# Binder replacements against a methylated-DNA--[protein]-cysteine S-methyltransferase

The target is a methylated-DNA--[protein]-cysteine S-methyltransferase from Nitrospirota, or possibly one domain of it.

Target sequence: MKYDRYFFDYLTTQFGRFFLIYSDAAITGTTFTAPENAEYKKCGLPLFSELNEYFCGKRREFTQGLINFSDMTPFRRSVYNELLRVPFGEVITYGGLARRVGKPSSARAVGQAMRVNPFPILIPCHRVIGSSGSLGGYSEGIDIKIKLLEFEKKG

Starting minibinder: DIDPYEEVEVTFEADDGTEVTVKAKPNGTTKTVTFTDKDGNEVTYIIIVYVNDKGEIEVIPFPKQ

Computed backbone of the complex, before any changes:
Amino acid sequence: MKYDRYFFDYLTTQFGRFFLIYSDAAITGTTFTAPENAEYKKCGLPLFSELNEYFCGKRREFTQGLINFSDMTPFRRSVYNELLRVPFGEVITYGGLARRVGKPSSARAVGQAMRVNPFPILIPCHRVIGSSGSLGGYSEGIDIKIKLLEFEKKG
Amino acid sequence: DIDPYEEVEVTFEADDGTEVTVKAKPNGTTKTVTFTDKDGNEVTYIIIVYVNDKGEIEVIPFPKQ
């Protein structure tokens, strides 16, 4: 893909700034890290408003079908689709998610899919946890993961 | 000042109102807890025990799916 123009807008949340990255009226990513290859432009996409409502405690589910999975491997697509079924305030283990996608020995590969999730919050990788010992990593930091889980449990 | 490497007693409330007390390290790791609920069913929770920004021990309980 050559020289697509990427834009970002952001929300100031209790967890820090949360960025939505988009191009041509389509979301291309979300992140808690300031994007380096995008220009600020106020976003009118529906998911931006929905993200604001989520962080304000007024929304638990996002409009489905607005994230493009076409560039993902079949395995990652299956993992993210099953993860989308885990409700706000609930969790699943890495092994549990591996079983739901029909690949019960793939917990490590599930972990990799969580690490490379381009749409944190919208694809709720913070809801995937270790069963004993390690909470599991979070691309945006373990502290944010704990705070998100606390926020969802109490909201 | 709380030592995150030393176990402390923590109590959480299951969905049915059962109070469960276990020992856990307040260092942000998970612990699997199995107990008998009020209906006599064996249930399993995963808890996260950590020290919050105010220096207080918090427990986040999740029923294991």

All structures and binding effects described here are computed predictions, and none is an experimental measurement.

## T29I

With T29I, is predicted binding tightened or loosened relative to the starting design, our first template? Greatly loosened, by the look of it. Thr29, in a binder loop, rests against the target's Gly133, whereas the isoleucine variant cannot be placed reliably on the target. This spot may need a smaller or more polar side chain.

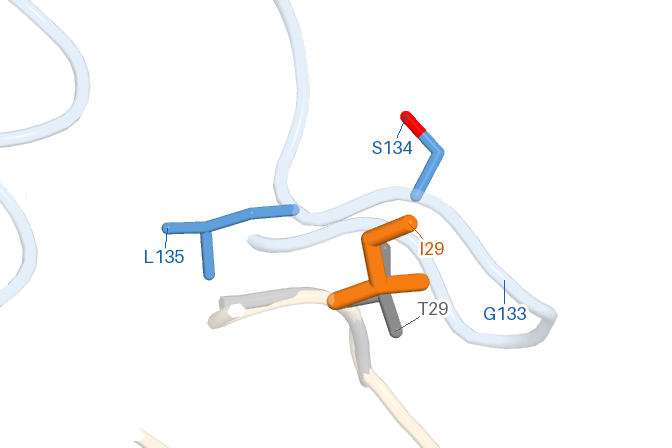
T29I beside target Gly133, Ser134 and Leu135, with the old side chain gray, the new one orange and target residues blue. Only one of the repeated predictions is pictured each time, with dashes for its possible hydrogen bonds; the text goes by what most predictions agree on, which may be fewer bonds.

## I46V+E58I

Is predicted binding diminished in the I46V+E58I variant? No, it is essentially undiminished, and the template stays. On binder strand 4, valine keeps isoleucine's contacts with target Ile129 and Ser131. On strand 5, replacing Glu58 removes both a salt bridge to target Lys154 and a like-charge encounter with Glu150, which isoleucine only grazes. Those effects may cancel.

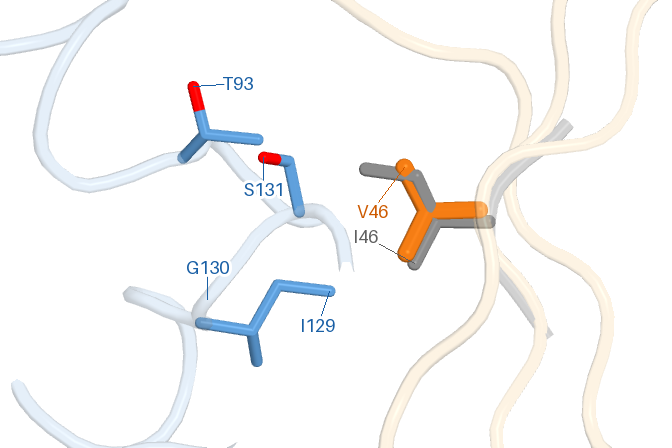
I46V with target Thr93, Ile129, Gly130 and Ser131.

## I48R

Does I48R leave the binder better or worse than the template at binding the target? Much worse, the prediction says. Ile48, on strand 4, lies against the target's Leu135, and with arginine no dependable complex emerges. A long, charged side chain is probably a poor partner for that greasy surface.

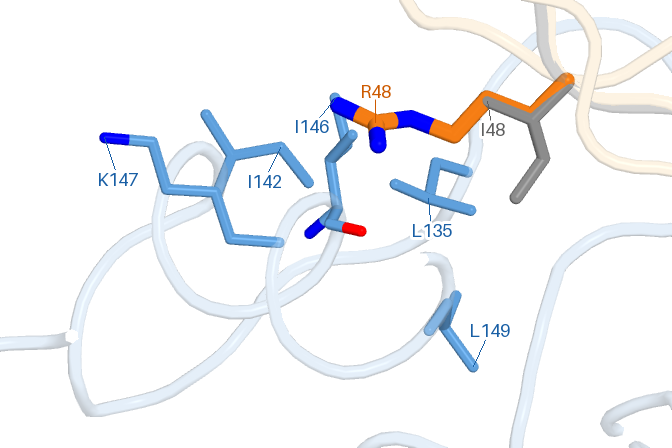
I48R, laid onto the earlier design's pose, with target Leu135, Ile142, Ile146, Lys147 and Leu149.

## T32E

Is the T32E variant worse at binding than the template? No, it is predicted to be better, and it becomes the new template. On binder strand 3, Thr32 hydrogen-bonds to the backbone of target Ser131, while glutamate instead lies against that serine. Trading a hydrogen bond for simple contact does not obviously explain the gain.

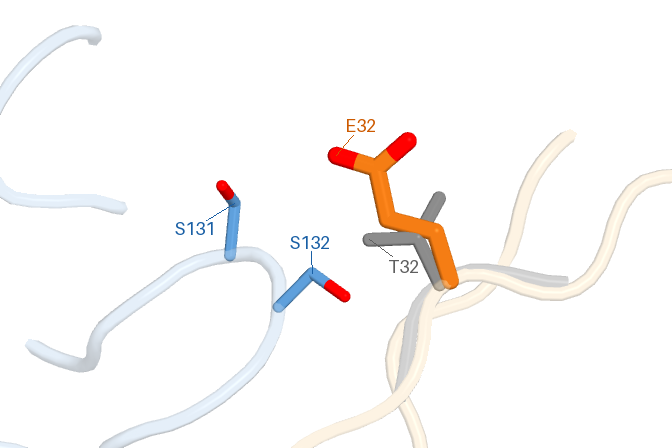
T32E with target Ser131 and Ser132.

## Y50L+E58G

Does the Y50L+E58G variant still hold onto the target as well as before? No, it is expected to hold less well. On strand 4, leucine retains Tyr50's contact with target Ile146 but has no hydroxyl to hydrogen-bond with Glu150. Glycine removes Glu58's negative charge from beside Glu150 and makes no lasting contact, while binder Ile60 loses touch with target Leu149. The missing hydrogen bond, a more flexible strand 5, or both could be responsible.

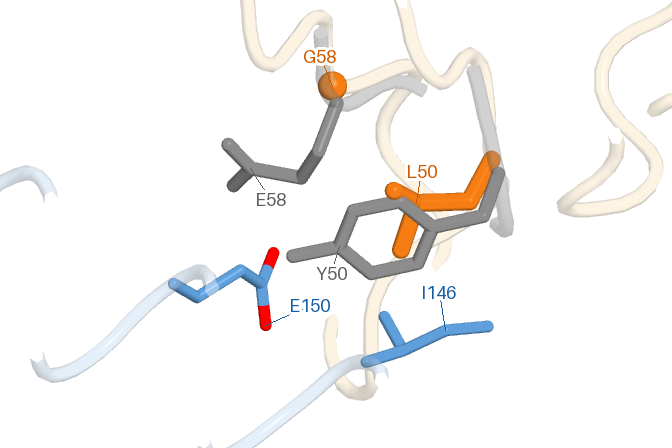
Y50L+E58G with target Ile146 and Glu150.

## E32Y+Q65R

With E32Y+Q65R, is binding tightened or loosened? Sharply loosened, according to the prediction. In the template, Glu32 touches target Ser131, and Gln65, at the binder's C-terminus, hydrogen-bonds to target Glu90. Arginine might seem a natural partner for Glu90, yet the variant has no trustworthy placement on the target. The two replacements arrive together, so neither can be blamed alone.

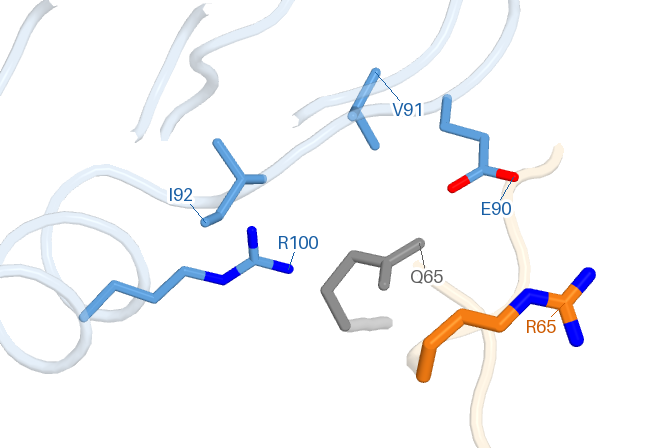
Q65R with target Glu90, Val91, Ile92 and Arg100.

## D53N

Is binding diminished in the D53N variant? No, it is predicted to be about the same, and the template is kept. Asp53, in a binder loop, forms a salt bridge with target Lys147, which the uncharged asparagine merely brushes. The bridge apparently adds little, as is common for charge pairs that water can reach.

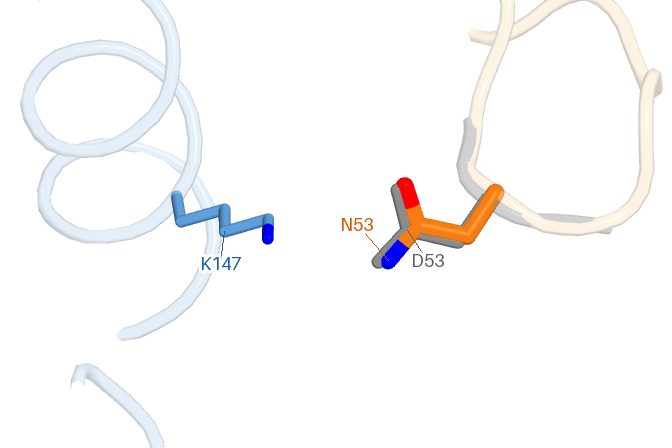
D53N with target Lys147.

## E32R

Does E32R leave the binder gripping the target better or worse than the template does? Worse, as modelled. Where Glu32 simply touches target Ser131, arginine hydrogen-bonds to it. Elsewhere, binder Thr30 gains contact with target Ile129, and binder Ile60 loses Leu149. The extra length or reversed charge may shift the binder, showing how a new hydrogen bond can accompany a poorer overall fit.

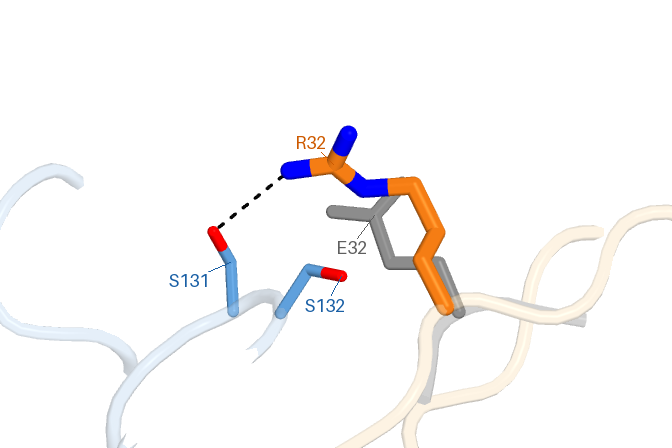
E32R with target Ser131 and Ser132.

## F62V

Is the F62V variant worse at binding than the template? Yes, it is predicted to be far worse. Phe62, on binder strand 5, touches target Glu90 and Val91 in a loop and Leu149 and Lys153 in a helix. With valine, the binder's position becomes uncertain. Though hydrophobic, valine is probably too short to span the two surfaces.

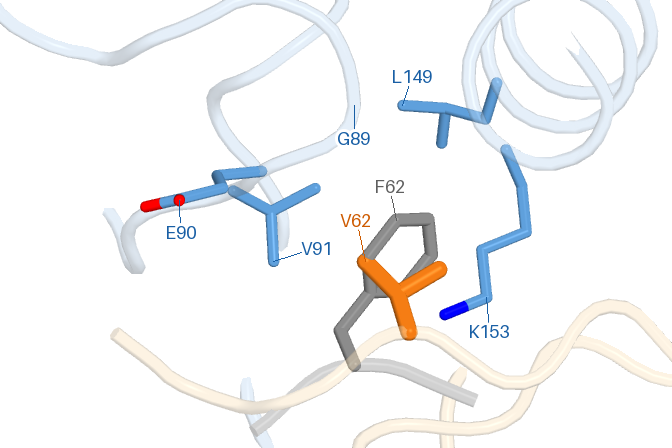
F62V with target Gly89, Glu90, Val91, Leu149 and Lys153.

## F62A

Does the F62A variant still hold onto the target as well as before? No, its computed hold is far weaker. Alanine offers only a methyl group where the ring meets target Glu90, Val91, Leu149 and Lys153, and again no reliable complex results. This supports the inference that the space needs filling.

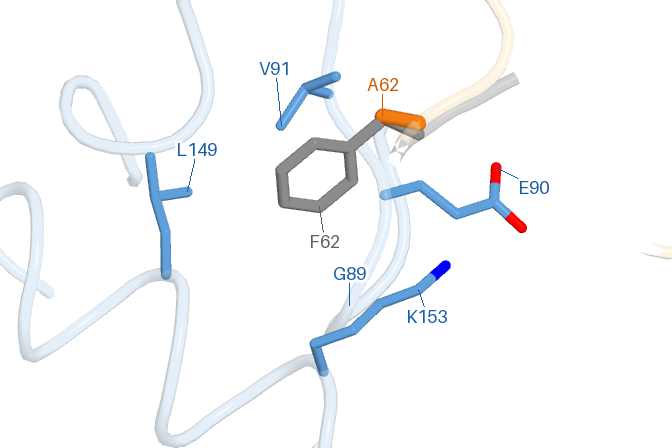
F62A with target Gly89, Glu90, Val91, Leu149 and Lys153.

## T30Q

With T30Q, is predicted binding tightened or loosened? Loosened, and by a wide margin. Thr30, in a binder loop, hydrogen-bonds to the backbone of target Gly130, Ser132 and Gly133 and nestles against Gly130 and Leu135. Its own backbone also bonds with Gly133. The glutamine variant finds no convincing placement. Glutamine is polar too, but its amide probably reaches too far to reproduce the bonds of threonine's close-held hydroxyl.

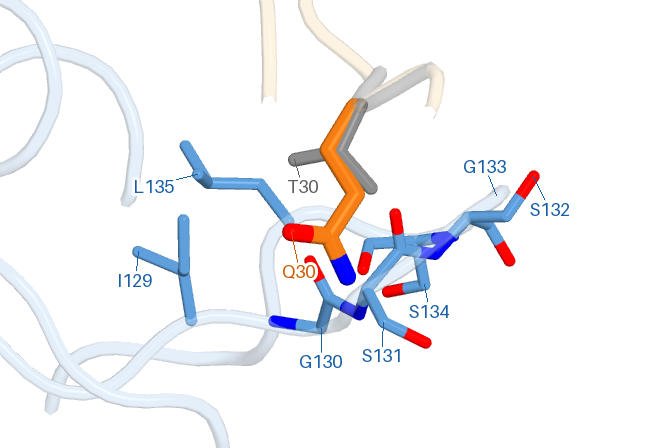
T30Q, laid onto the earlier design's pose, with the target stretch from Ile129 to Leu135.

## I48M+F62L

Is binding diminished in the I48M+F62L variant? Yes, the predicted loss is severe. The replacements alter Ile48, which meets target Leu135, and Phe62, which spans Val91 and Leu149, and the binder can no longer be positioned with confidence. Both new side chains are hydrophobic, so shape seems to matter as well, though their separate effects are unknown.

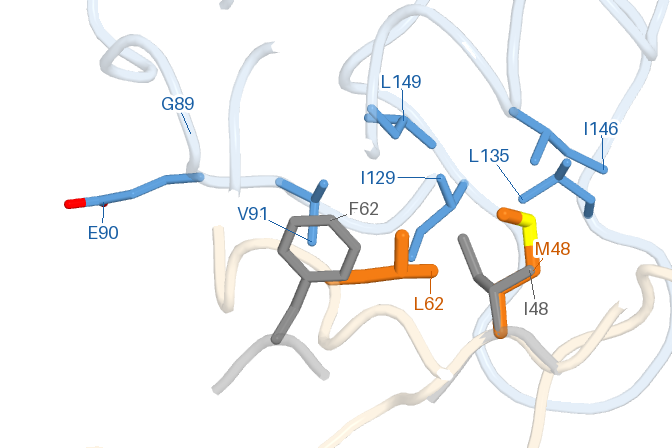
I48M+F62L, laid onto the earlier design's pose, with target Gly89, Glu90, Val91, Ile129, Leu135, Ile146 and Leu149.

## F62M

Does F62M make the binder better or worse than the template at binding? Far worse, in the prediction. Methionine reaches all of Phe62's target partners plus Gly89, but contacts shift elsewhere. Binder Asp15 gains a salt bridge to target Lys153, binder Pro63 meets Glu90, and binder Ile46 trades Ser131 for Val91. Meanwhile, binder Asp53 loses its bridge to Lys147 and binder Ile60 loses Lys153. A flexible chain can evidently touch the same residues without, it seems, seating the binder as a flat, rigid ring does.

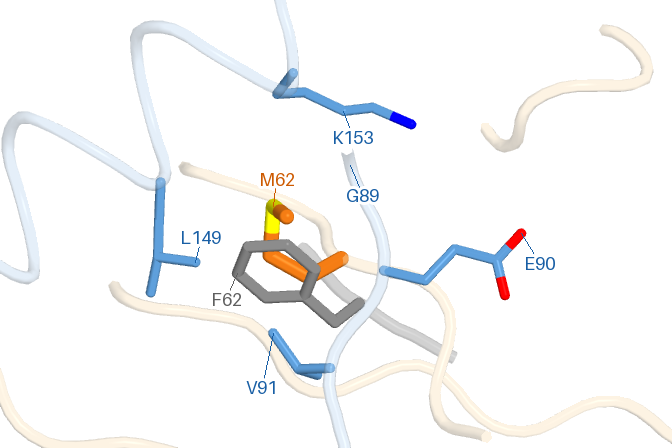
F62M with target Gly89, Glu90, Val91, Leu149 and Lys153.

## E58D+I60L

Is the E58D+I60L variant worse at binding than the template? No, it is modelled as better, and both strand 5 replacements are carried forward. Asp58 still sits near the like-charged target Glu150 but forms a salt bridge to Lys154, which Glu58 lacks in the current template. Leu60 keeps isoleucine's contacts with target Leu149, Glu150 and Lys153, and binder Tyr50 now also leans on Glu150. The pair may fit this helix more snugly, but neither replacement can be credited alone.

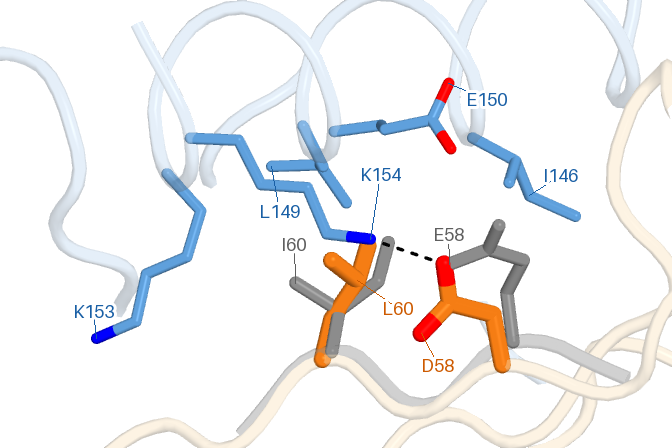
E58D+I60L with target Ile146, Leu149, Glu150, Lys153 and Lys154.

## E32H

Does the E32H variant still hold onto the target as well as before? No, it is predicted to hold much less well. Histidine touches target Ser131 just as glutamate does, but binder Thr30 loses its hydrogen bond to the backbone of target Ser132. The ring may disturb that neighboring network. Glutamate has now outperformed threonine, arginine and histidine here, perhaps helped by its negative charge.

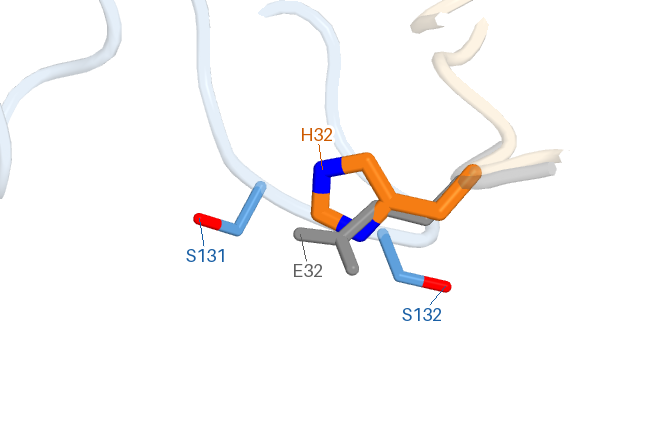
E32H with target Ser131 and Ser132.

## E56K

With E56K, is binding tightened or loosened? Seemingly neither, going by the prediction, so the template stands. Position 56 is on binder strand 5, but neither glutamate nor lysine makes a persistent target contact there. That probably explains why even a charge reversal goes unnoticed.

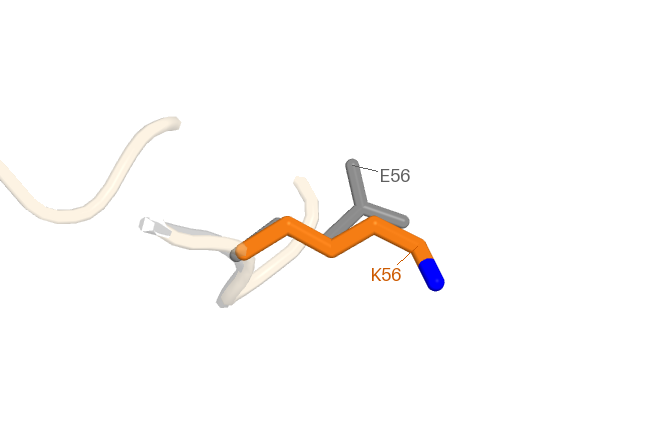
E56K, with no target residue close enough to be drawn.

## P61A

Is predicted binding diminished in the P61A variant? No, it is enhanced, and this variant becomes the template. Alanine preserves Pro61's backbone hydrogen bond to target Lys153 while giving up its packing against that residue. Farther along, binder Gln65 gains hydrogen bonds to target Thr93, including one between backbones, and to Arg100. Removing proline's constraint from strand 5 may let the binder's tail settle onto the target.

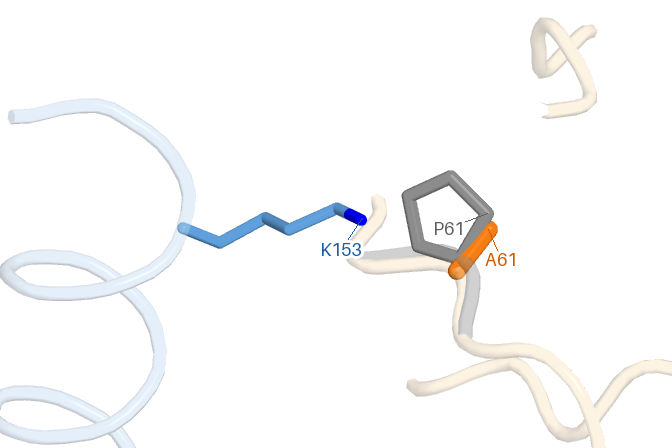
P61A with target Lys153.

## V59I

Does V59I leave the binder better or worse at binding than the template? Neither, as predicted binding looks about equal, and the replacement is not kept. Val59, on strand 5, only skims target Lys154, while Ile59 hydrogen-bonds to it through the binder's backbone. That bond brings no evident gain, and the extra carbon probably finds little to touch.

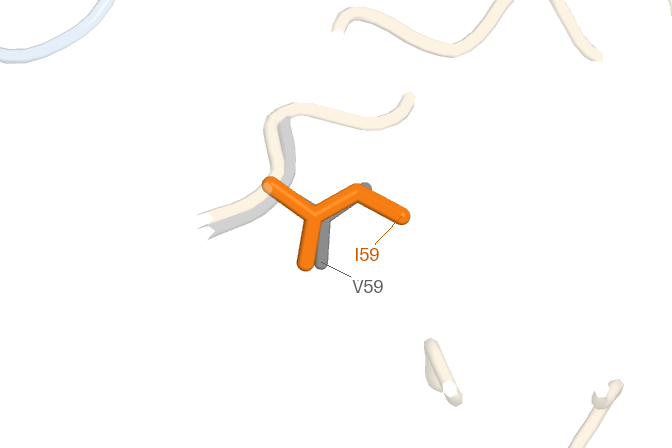
V59I, with no target residue close enough to be drawn.

## The overall best design

The best design carries T32E+E58D+I60L+P61A. It is predicted to bind far better than the starting design, with a confidently modelled interface.

Final minibinder: DIDPYEEVEVTFEADDGTEVTVKAKPNGTTKEVTFTDKDGNEVTYIIIVYVNDKGEIDVLAFPKQ

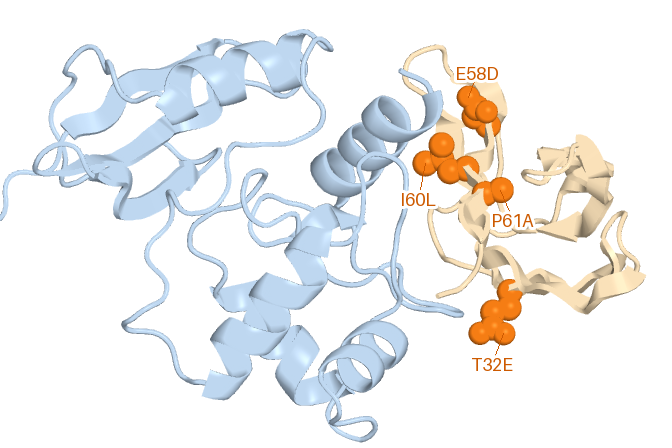
The whole final complex, with the target pale blue, the binder pale orange and side chains that differ from the start as orange spheres.

## What this target wants from a binder

Along the target loop from Ile129 to Leu135, the predictions favor threonine at binder positions 29 and 30, with Thr30 bonding to the target's backbone, and hydrophobic Ile48 against Leu135. They prefer glutamate at position 32, which both touches and hydrogen-bonds to Ser131 in the final complex. Isoleucine at 29, glutamine at 30, arginine or histidine at 32 and arginine at 48 are best avoided.

Between the target's Val91 and Leu149, the predictions strongly favor the aromatic ring of binder Phe62, for which valine, alanine and methionine are all poor substitutes. Along the helix from Ile146 to Lys154, they favor keeping binder Tyr50, with its ring and hydroxyl, alongside the acidic Asp58 and hydrophobic Leu60, although these were changed only in pairs. Alanine is preferred to proline at binder position 61, possibly because it lets polar Gln65 reach target Thr93 and Arg100.

Binder positions 53, 56 and 59 tolerate the replacements tried, as do 46 and 58 when changed together to valine and isoleucine. Overall, the predictions favor preserving the close fit of Thr29, Thr30, Ile48 and Phe62 and seeking gains in the residues around them.